User: A cysteine flanked by two glycines lies on a strand in the site this minibinder covers on pyridoxamine 5'-phosphate oxidase from Alphaproteobacteria.

The target sequence is: MTEEELHATIRELLAGQKDMTIATIRPDGFPQATVVSYVNEDSDIYFGCGDHSQKAENIARDDRVSCTITAPYTDWNEIRGLSLGGHAARITQPDELQRIEQLFITKFPQVMDYAIGPPEGVAFIRVRPKVVSVLDYTKGFGHSELVYL

The starting binder is: MSRFFEGLSVREKIEFFAHFFGPDLFDPNDRERARKAVESFLRFFGLSEEEFSEEDYRFFLRVSR

Modelled complex:
């Protein structure tokens, strides 16, 4: 696939799913994997978490993360997904928070009554992917391609 | 979309918070993190401690993994 086609595939797979697994680094060096509801803007990924959650504290201490996103399938030849590594940071800029909240309302309209200003008790996190493995078994069983962003 | 949160019970609010903002109580013996996670939940929904029972707390811990 061309680089342009790979980037379009990444955006499509991100937009097409609601949940991802994110791995963060605990203070003791063990990974911690949790499921989060996310939105994307191009290849950037955003999610909210409790502001005193373990993942928020892990990210504040060590910003290296890994995420997986998988599309549902019934046939192994239809497997599509992403596995990525990148850096996570808490969003503090009010204009960026406002824009991200609108992305959440669009993707998860059940939170609409919620989007009156930045909520208390929650941190919004931006994940910026550095390396992405794109799985697409529609191009052959086991097909994957590596993208550096 | 409707006023989704106005009709939710405390239990339903817990389920929503755990789903979207996962407190990730990985270590069940980390009582300090559990307390902070509950405080974040209460702040998020504007609830007082009086509105959050011991039964609510046990449910919160169960669904926040």
């Amino acid at each position: 696939m061309t680089e342009e086609e790979l980037h379009a595939t990444i955006r499509e797979l991100l937009a097409g799913q609601k949940d991802m697994t994110i791995a963060t680094i605990r203070p003791d060096g063990f990974p911690q994997a949790t499921v989060v509801s996310y939105v994307n803007e191009d290849s950037d990924i955003y999610f909210g978490c409790g502001d005193h959650s373990q993942k928020a504290e892990n990210i504040a201490r060590d910003d290296r993360v890994s995420c997986t996103i998988t599309a549902p399938y019934t046939d192994w030849n239809e497997i599509r997904g992403l596995s990525l590594g990148g850096h996570a940071a808490r969003i503090t800029q009010p204009d960026e928070l406002q824009r991200i909240e609108q992305l959440f309302i669009t993707k998860f309209p059940q939170v609409m009554d919620y989007a009156i200003g930045p909520p208390e008790g929650v941190a919004f996190i931006r994940v910026r992917p550095k390396v992405v493995s794109v799985l697409d078994y529609t191009k052959g069983f086991g097909h994957s391609e590596l993208v550096y962003l | 979309m409707s006023r989704f949160f106005e009709g939710l019970s405390v239990r339903e609010k817990i389920e929503f918070f755990a789903h979207f903002f996962g407190p990730d109580l990985f270590d069940p013996n980390d009582r300090e993190r559990a307390r902070k996670a509950v405080e974040s939940f209460l702040r998020f929904f504007g609830l007082s401690e009086e509105e959050f029972s011991e039964e609510d707390y046990r449910f919160f811990l169960r669904v926040s993994r």

How do they fit together?

Reply: Every structure and binding effect described here is predicted by computation, not measured. The binder's Phe21 rests on that cysteine, the target's Cys49. The binder's first two helices meet a target loop around Val111, while its middle loop and third helix face the polar stretch from Asp51 to Glu57. Changes always name binder residues, and each candidate is compared with the parent sequence, the best design so far.

User: What does Phe5→Asp do? Phe5, in helix 1, lies against the target's Val111 and Tyr114.

Reply: Predicted binding is about the same, so the parent sequence stays. Asp5 has no lasting contact, but the binder's Leu8 and Phe45 now reach Tyr114, which may compensate.

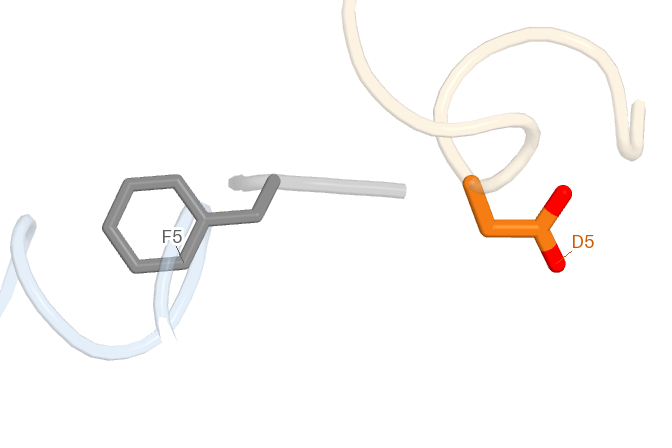
Phe5→Asp, with the old side chain gray and the new one orange; target residues, blue in these close-ups, are too distant to appear here. Each close-up shows one of several predicted models, with close polar atoms joined by dashes; a bond that most other predictions lack is treated as absent in the text.

User: And Asp24→Asn + Ser40→Arg? Asp24, in the middle loop, hydrogen-bonds to the backbone of the target's Gln54 and Lys55 and forms a salt bridge with Lys55. Ser40, in helix 3, hydrogen-bonds to the target's Asp51 and touches Gly121.

Reply: Predicted binding is weaker, and no reliable pose emerges. Either the lost negative charge or the bulk of arginine could be responsible.

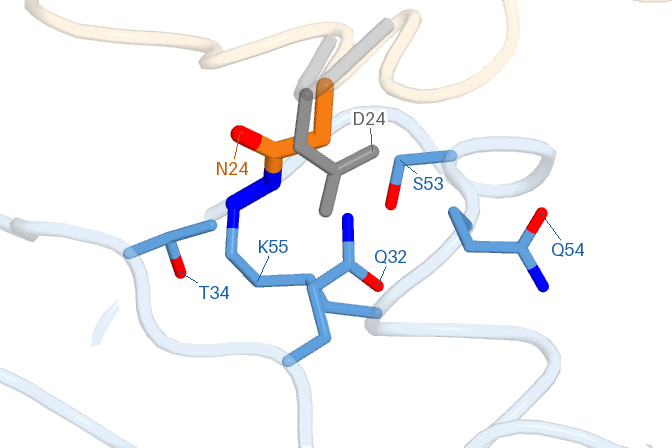
Asp24→Asn near the target's Gln32, Thr34, Ser53, Gln54 and Lys55.

User: What about Ser2→Arg? This residue near the N-terminus only grazes the target's Met112 and Asp113.

Reply: The candidate is level with the parent sequence by the score and is not kept. Arg2 merely brushes Asp113 and Tyr114, forming no salt bridge.

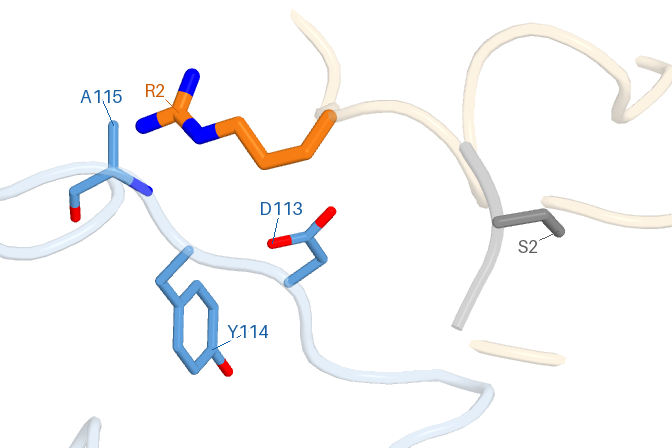
Ser2→Arg beside the target's Asp113, Tyr114 and Ala115.

User: How does Phe21→Leu + Phe26→Glu + Arg33→Gln fare? Phe21, in helix 2, covers the target's Gly48, Cys49 and Val122 and bonds to Gly50 through the backbone. Loop residue Phe26 leans on the target's Arg26 and Gln32. Arg33, in helix 3, hydrogen-bonds to the target's His52 and Gln54 and pairs with Glu57.

Reply: Predicted binding hardly moves, and the parent sequence stands. Leu21 keeps those contacts except Gly48, Glu26 forms a salt bridge with the target's Arg26, and Gln33 hydrogen-bonds to Gln54 and Glu57. The binder's Phe20 loses its packing against the target's Ser37 and Phe108, so gains and losses may cancel.

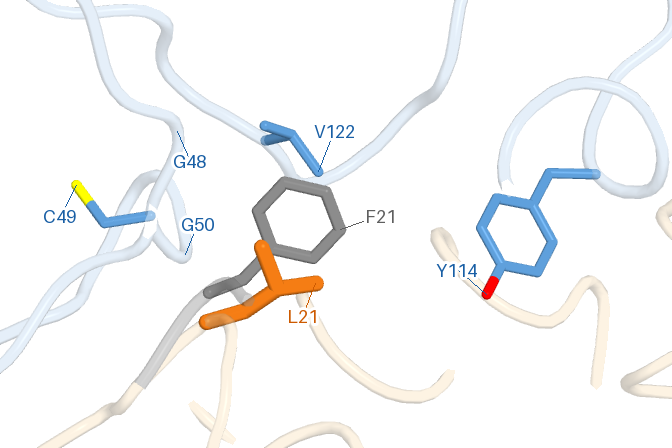
Phe21→Leu with the target's Gly48, Cys49, Gly50, Tyr114 and Val122.

User: And Gly22→Ser? The backbone of this loop glycine hydrogen-bonds to the target's Lys55.

Reply: It ties by the score and is set aside. Ser22 also bonds to Lys55, so a small side chain apparently fits without adding much.

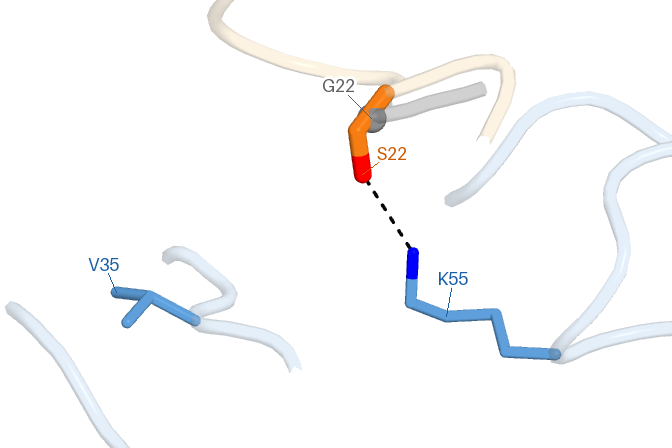
Gly22→Ser between the target's Val35 and Lys55.

User: What happens with Phe21→Ile + Asp24→Tyr? These residues hold the target's Cys49 patch and its Gln54 and Lys55, respectively.

Reply: This candidate is inferior by the score, with no dependable placement. Isoleucine branches close to the backbone and tyrosine replaces a small acid with a large ring; either might disturb the fit.

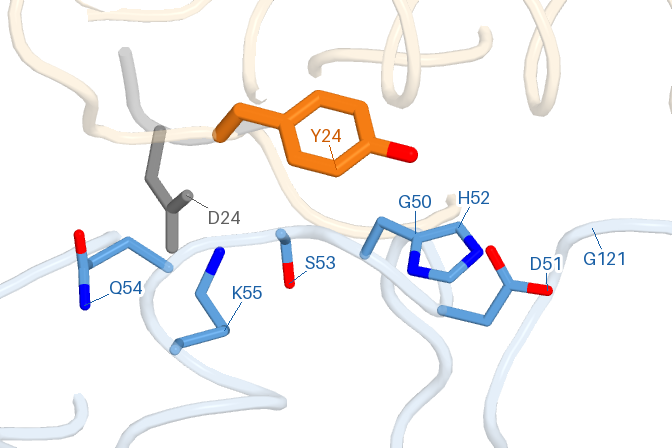
Asp24→Tyr beside the target's Gly50 through Lys55 and Gly121.

User: What of Asp24→Glu, again at the residue paired with the target's Lys55?

Reply: Predicted binding is much stronger, and this becomes the parent sequence. Glu24 gives up the salt bridge, making a backbone hydrogen bond with Gln54. The binder's Phe20 gains a backbone bond with the target's Ser37, Phe21 switches its bond from Gly50 to Lys55, and Pro23 settles on the target's Thr34. The benefit may come from this reseating more than from the glutamate's own contacts.

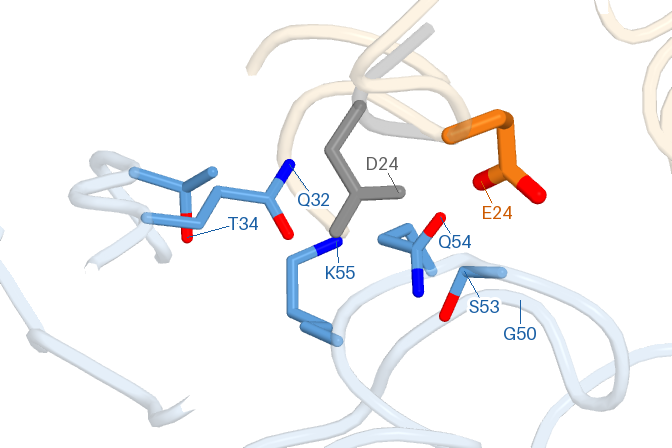
Asp24→Glu among the target's Gln32, Thr34, Gly50, Ser53, Gln54 and Lys55.

User: And Phe5→Leu + Phe17→Trp? Phe5 touches the target's Val111 and Tyr114, and Phe17, in helix 2, touches Val122.

Reply: The pair is superior by the score, and both are carried forward. Leu5 keeps Val111 alone, while Trp17 spans Val122 and Gly50. The larger ring plausibly covers the surface that glycine leaves open, though neither change is tested separately.

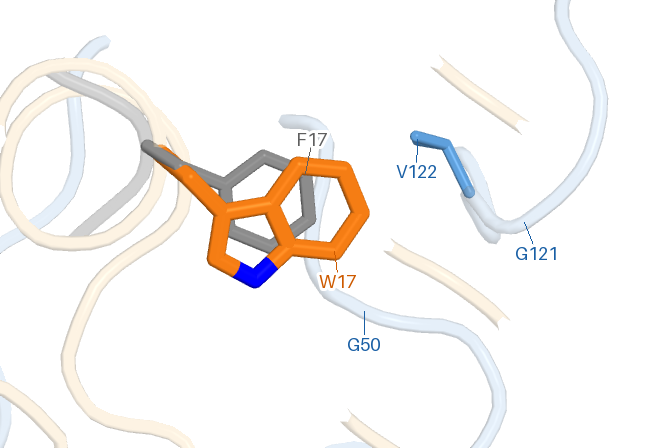
Phe17→Trp against the target's Gly50, Gly121 and Val122.

User: How about Ser2→Asn + Phe4→Tyr + Phe44→His? Ser2 now hydrogen-bonds to the backbone of the target's Gln110 and Val111. Phe4, in helix 1, rests on Gln110, and Phe44, in helix 3, on the target's Pro119 and Val122.

Reply: Predicted binding is much weaker. Asn2 loses those bonds and sits by Asp113 and Tyr114, while Tyr4 touches Gln110 and Val111. His44 keeps Val122 but trades Pro119 for a bond to the backbone of the target's Glu120. The lost bonds or a more polar ring on a hydrophobic patch could explain the drop.

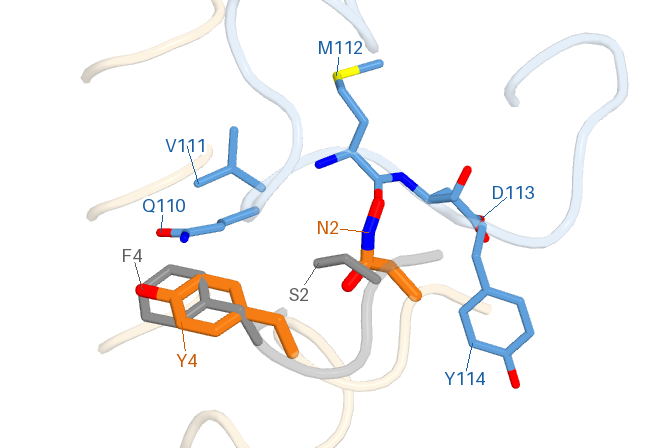
Ser2→Asn + Phe4→Tyr along the target's Gln110 through Tyr114.

User: What does Arg33→Ser do? Arg33 currently bonds to the backbone of the target's His52 and Ser53 and forms a salt bridge with Glu57.

Reply: It comes out inferior by the score. Ser33 keeps no consistent contact, probably because it is too short to reach those partners.

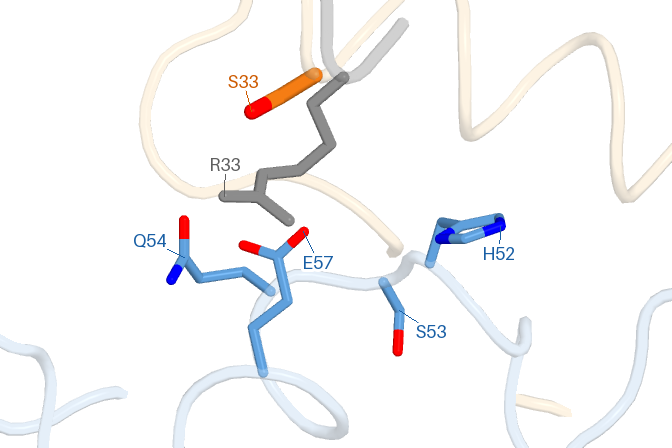
Arg33→Ser facing the target's His52, Ser53, Gln54 and Glu57.

User: And Arg33→Asp, replacing that same partner of the target's Glu57?

Reply: Predicted binding is weaker. Asp33 brings a negative charge close to Glu57, and the binder's Ser2 loses touch with the target's Asp113. Repulsion may contribute, but the serine result suggests that losing arginine's reach and bonds is costly enough.

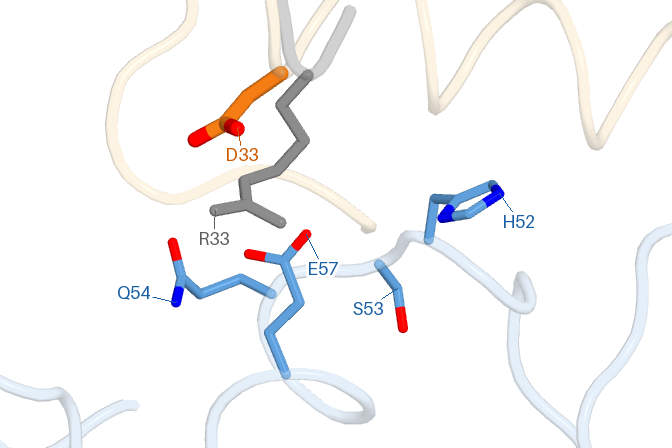
Arg33→Asp near the target's His52, Ser53, Gln54 and Glu57.

User: What about Leu5→Tyr + Phe20→Leu + Glu24→Asp? Leu5 touches the target's Val111. Phe20, in helix 2, nestles among the target's Ser37, Phe104, Phe108 and Val111. Glu24 meets the target's Ser53 and Gln54.

Reply: The candidate is far inferior by the score and has no trustworthy pose. Leucine may fill the aromatic pocket poorly, but the three changes cannot be disentangled.

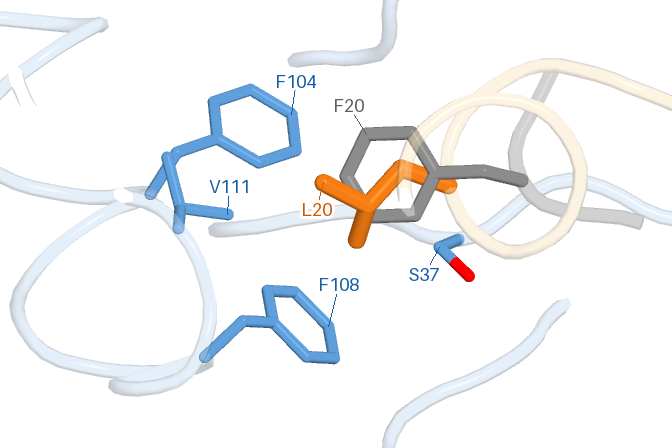
Phe20→Leu among the target's Ser37, Phe104, Phe108 and Val111.

User: And Phe26→Gln + Arg33→Asn + Phe44→Asp? Phe26 now only skims the target's Gln54, Arg33 holds His52, Ser53 and Glu57, and Phe44 covers Pro119 and Val122.

Reply: Much weaker binding is predicted, and the placement is uncertain. Shortening residue 33 is already unfavorable alone, and a charge against proline and valine probably adds to the cost.

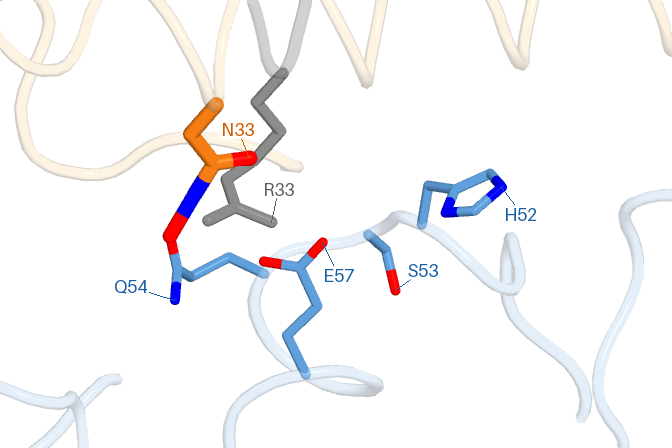
Arg33→Asn opposite the target's His52, Ser53, Gln54 and Glu57.

User: How does Leu5→Asp + Phe26→Asn do? Leu5 sits on the target's Val111, and Phe26 is at the edge of Gln54.

Reply: By the score it is far inferior. Asp5 just grazes the target's Asp113, Asn26 touches Gln32, and the binder's Ser2 and Phe4 lose their packing against Asp113 and Gln110. The binder's Phe16 and Phe45 pick up the target's Tyr114. Since Asp5 is neutral in the starting design, the cause may be Asn26 or the altered setting; the contacts do not settle it.

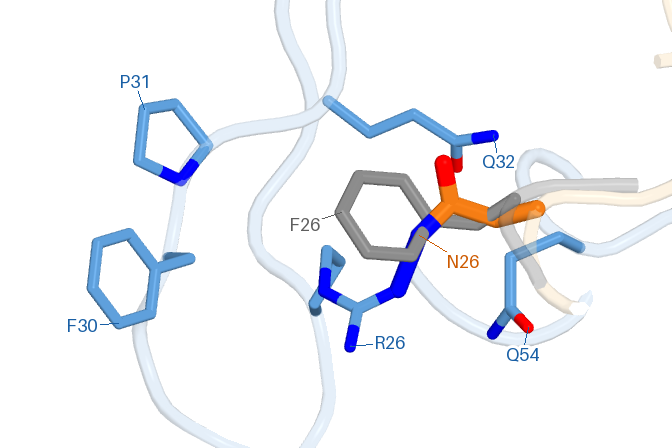
Phe26→Asn near the target's Arg26, Phe30, Pro31, Gln32 and Gln54.

User: What of Phe21→Leu + Glu24→Lys + Lys36→Ser? Phe21 covers the target's Cys49 patch, Glu24 meets Ser53 and Gln54, and Lys36, in helix 3, lies against the target's His52.

Reply: Predicted binding is far weaker, without a credible pose. Leu21 appears in an earlier neutral candidate, so suspicion leans toward a positive charge near the target's Lys55 or the lost His52 contact.

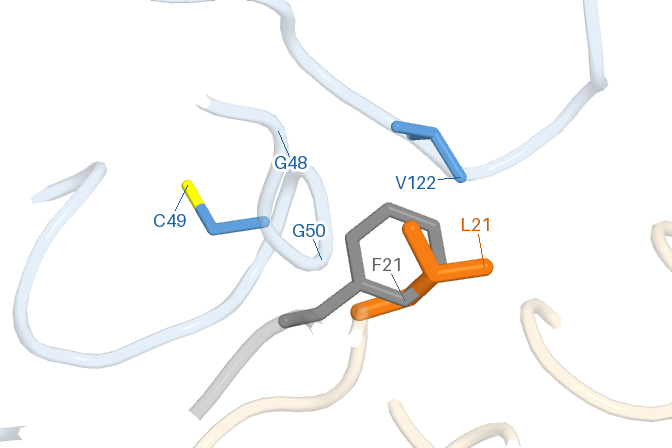
Phe21→Leu over the target's Gly48, Cys49, Gly50 and Val122.

User: And Phe16→Met + Glu24→Asp + Phe26→Ala? Phe16, in helix 2, touches the target's Val111, Glu24 meets Ser53 and Gln54, and Phe26 makes only slight contact with Gln54.

Reply: Predicted binding is stronger, giving a new parent sequence. Met16 keeps Val111, and Asp24 keeps the glutamate's contacts. Ala26 fits against the target's Arg26, Gln32 and Gln54, and the binder's Ser2 gains packing against the target's Gln110. A smaller residue may let the loop sit closer, though no change is isolated. Evidently the reseated loop can also take aspartate.

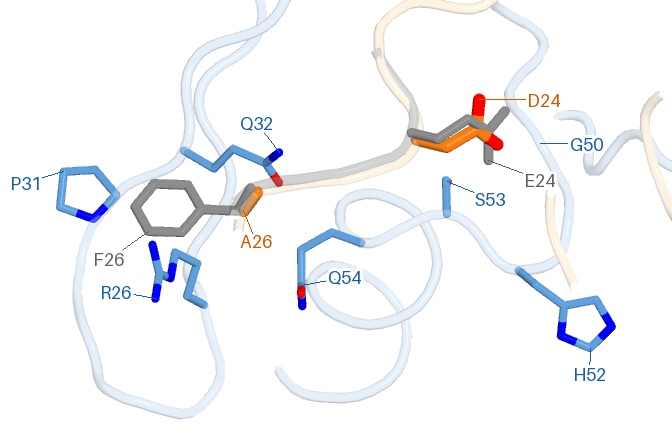
Glu24→Asp + Phe26→Ala near the target's Arg26, Gln32, Ser53 and Gln54.

User: What happens with Leu5→Phe + Phe20→Gln? Leu5 rests on the target's Val111, and Phe20 fills the pocket formed by Ser37, Phe104, Phe108 and Val111.

Reply: This pair is far inferior by the score and yields no convincing pose. Phe5 is present in earlier parent sequences, so a polar amide in the hydrophobic pocket is the likelier cause.

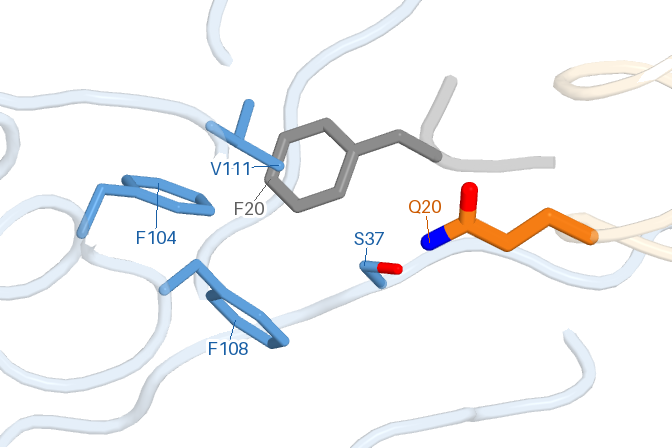
Phe20→Gln laid onto the parent sequence's pose, with the target's Ser37, Phe104, Phe108 and Val111.

User: And Gly22→Tyr + Leu25→Gln + Ala26→Gln, all in the middle loop? Gly22 lightly touches the target's Val35, Val36 and Lys55, Leu25 brushes Gln32 and Gln54, and Ala26 sits against Arg26, Gln32 and Gln54.

Reply: Predicted binding is much weaker, and the pose is unresolved. Tyrosine may be too large for a spot that accepts glycine or serine, although either glutamine could contribute.

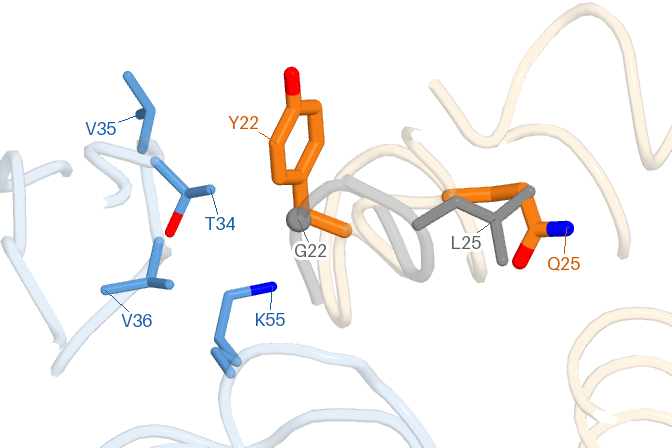
Gly22→Tyr + Leu25→Gln beside the target's Thr34, Val35, Val36 and Lys55.

User: Which design is best overall?

Reply: It carries Phe5→Leu + Phe16→Met + Phe17→Trp + Phe26→Ala, with residue 24 back at aspartate. Its interface is confidently modelled, and predicted binding is much stronger than at the start.

Its sequence is: MSRFLEGLSVREKIEMWAHFFGPDLADPNDRERARKAVESFLRFFGLSEEEFSEEDYRFFLRVSR

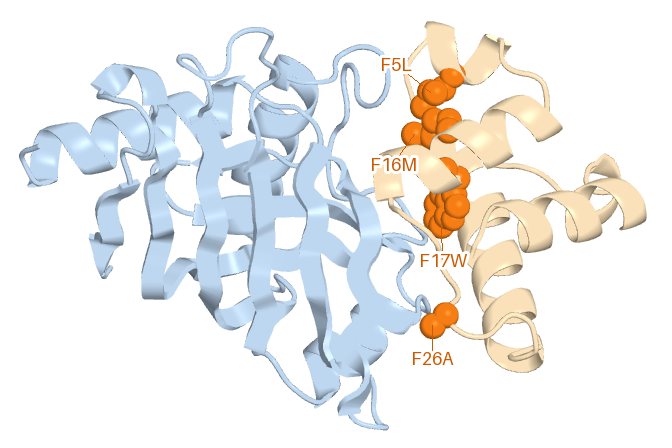
The whole final complex, with the target pale blue, the binder pale orange and side chains that differ from the start as orange spheres.

User: So what does this target want from a binder?

Reply: The predictions favor a hydrophobic center: the binder's Phe20 in the pocket lined by the target's Phe104, Phe108 and Val111, with Trp17, Phe21 and Phe44 around the target's Val122. The binder's Leu5 and Met16 add nonpolar cover on Val111.

In the binder's middle loop, they favor a small residue at 22, an acid at 24 and alanine at 26, with backbone bonds to the target's Gln54 and Lys55. Helix 3 does best with a long hydrogen-bond donor at 33, preferably arginine facing the target's Glu57, and retains Lys36 on His52 and Ser40 and Arg43 on Asp51.

The clearest thing to avoid is a short side chain at binder position 33. The predictions also disfavor replacing Phe20, polar residues at 44, bulk at 22 and nonacidic residues at 24, though that evidence comes only from combined changes.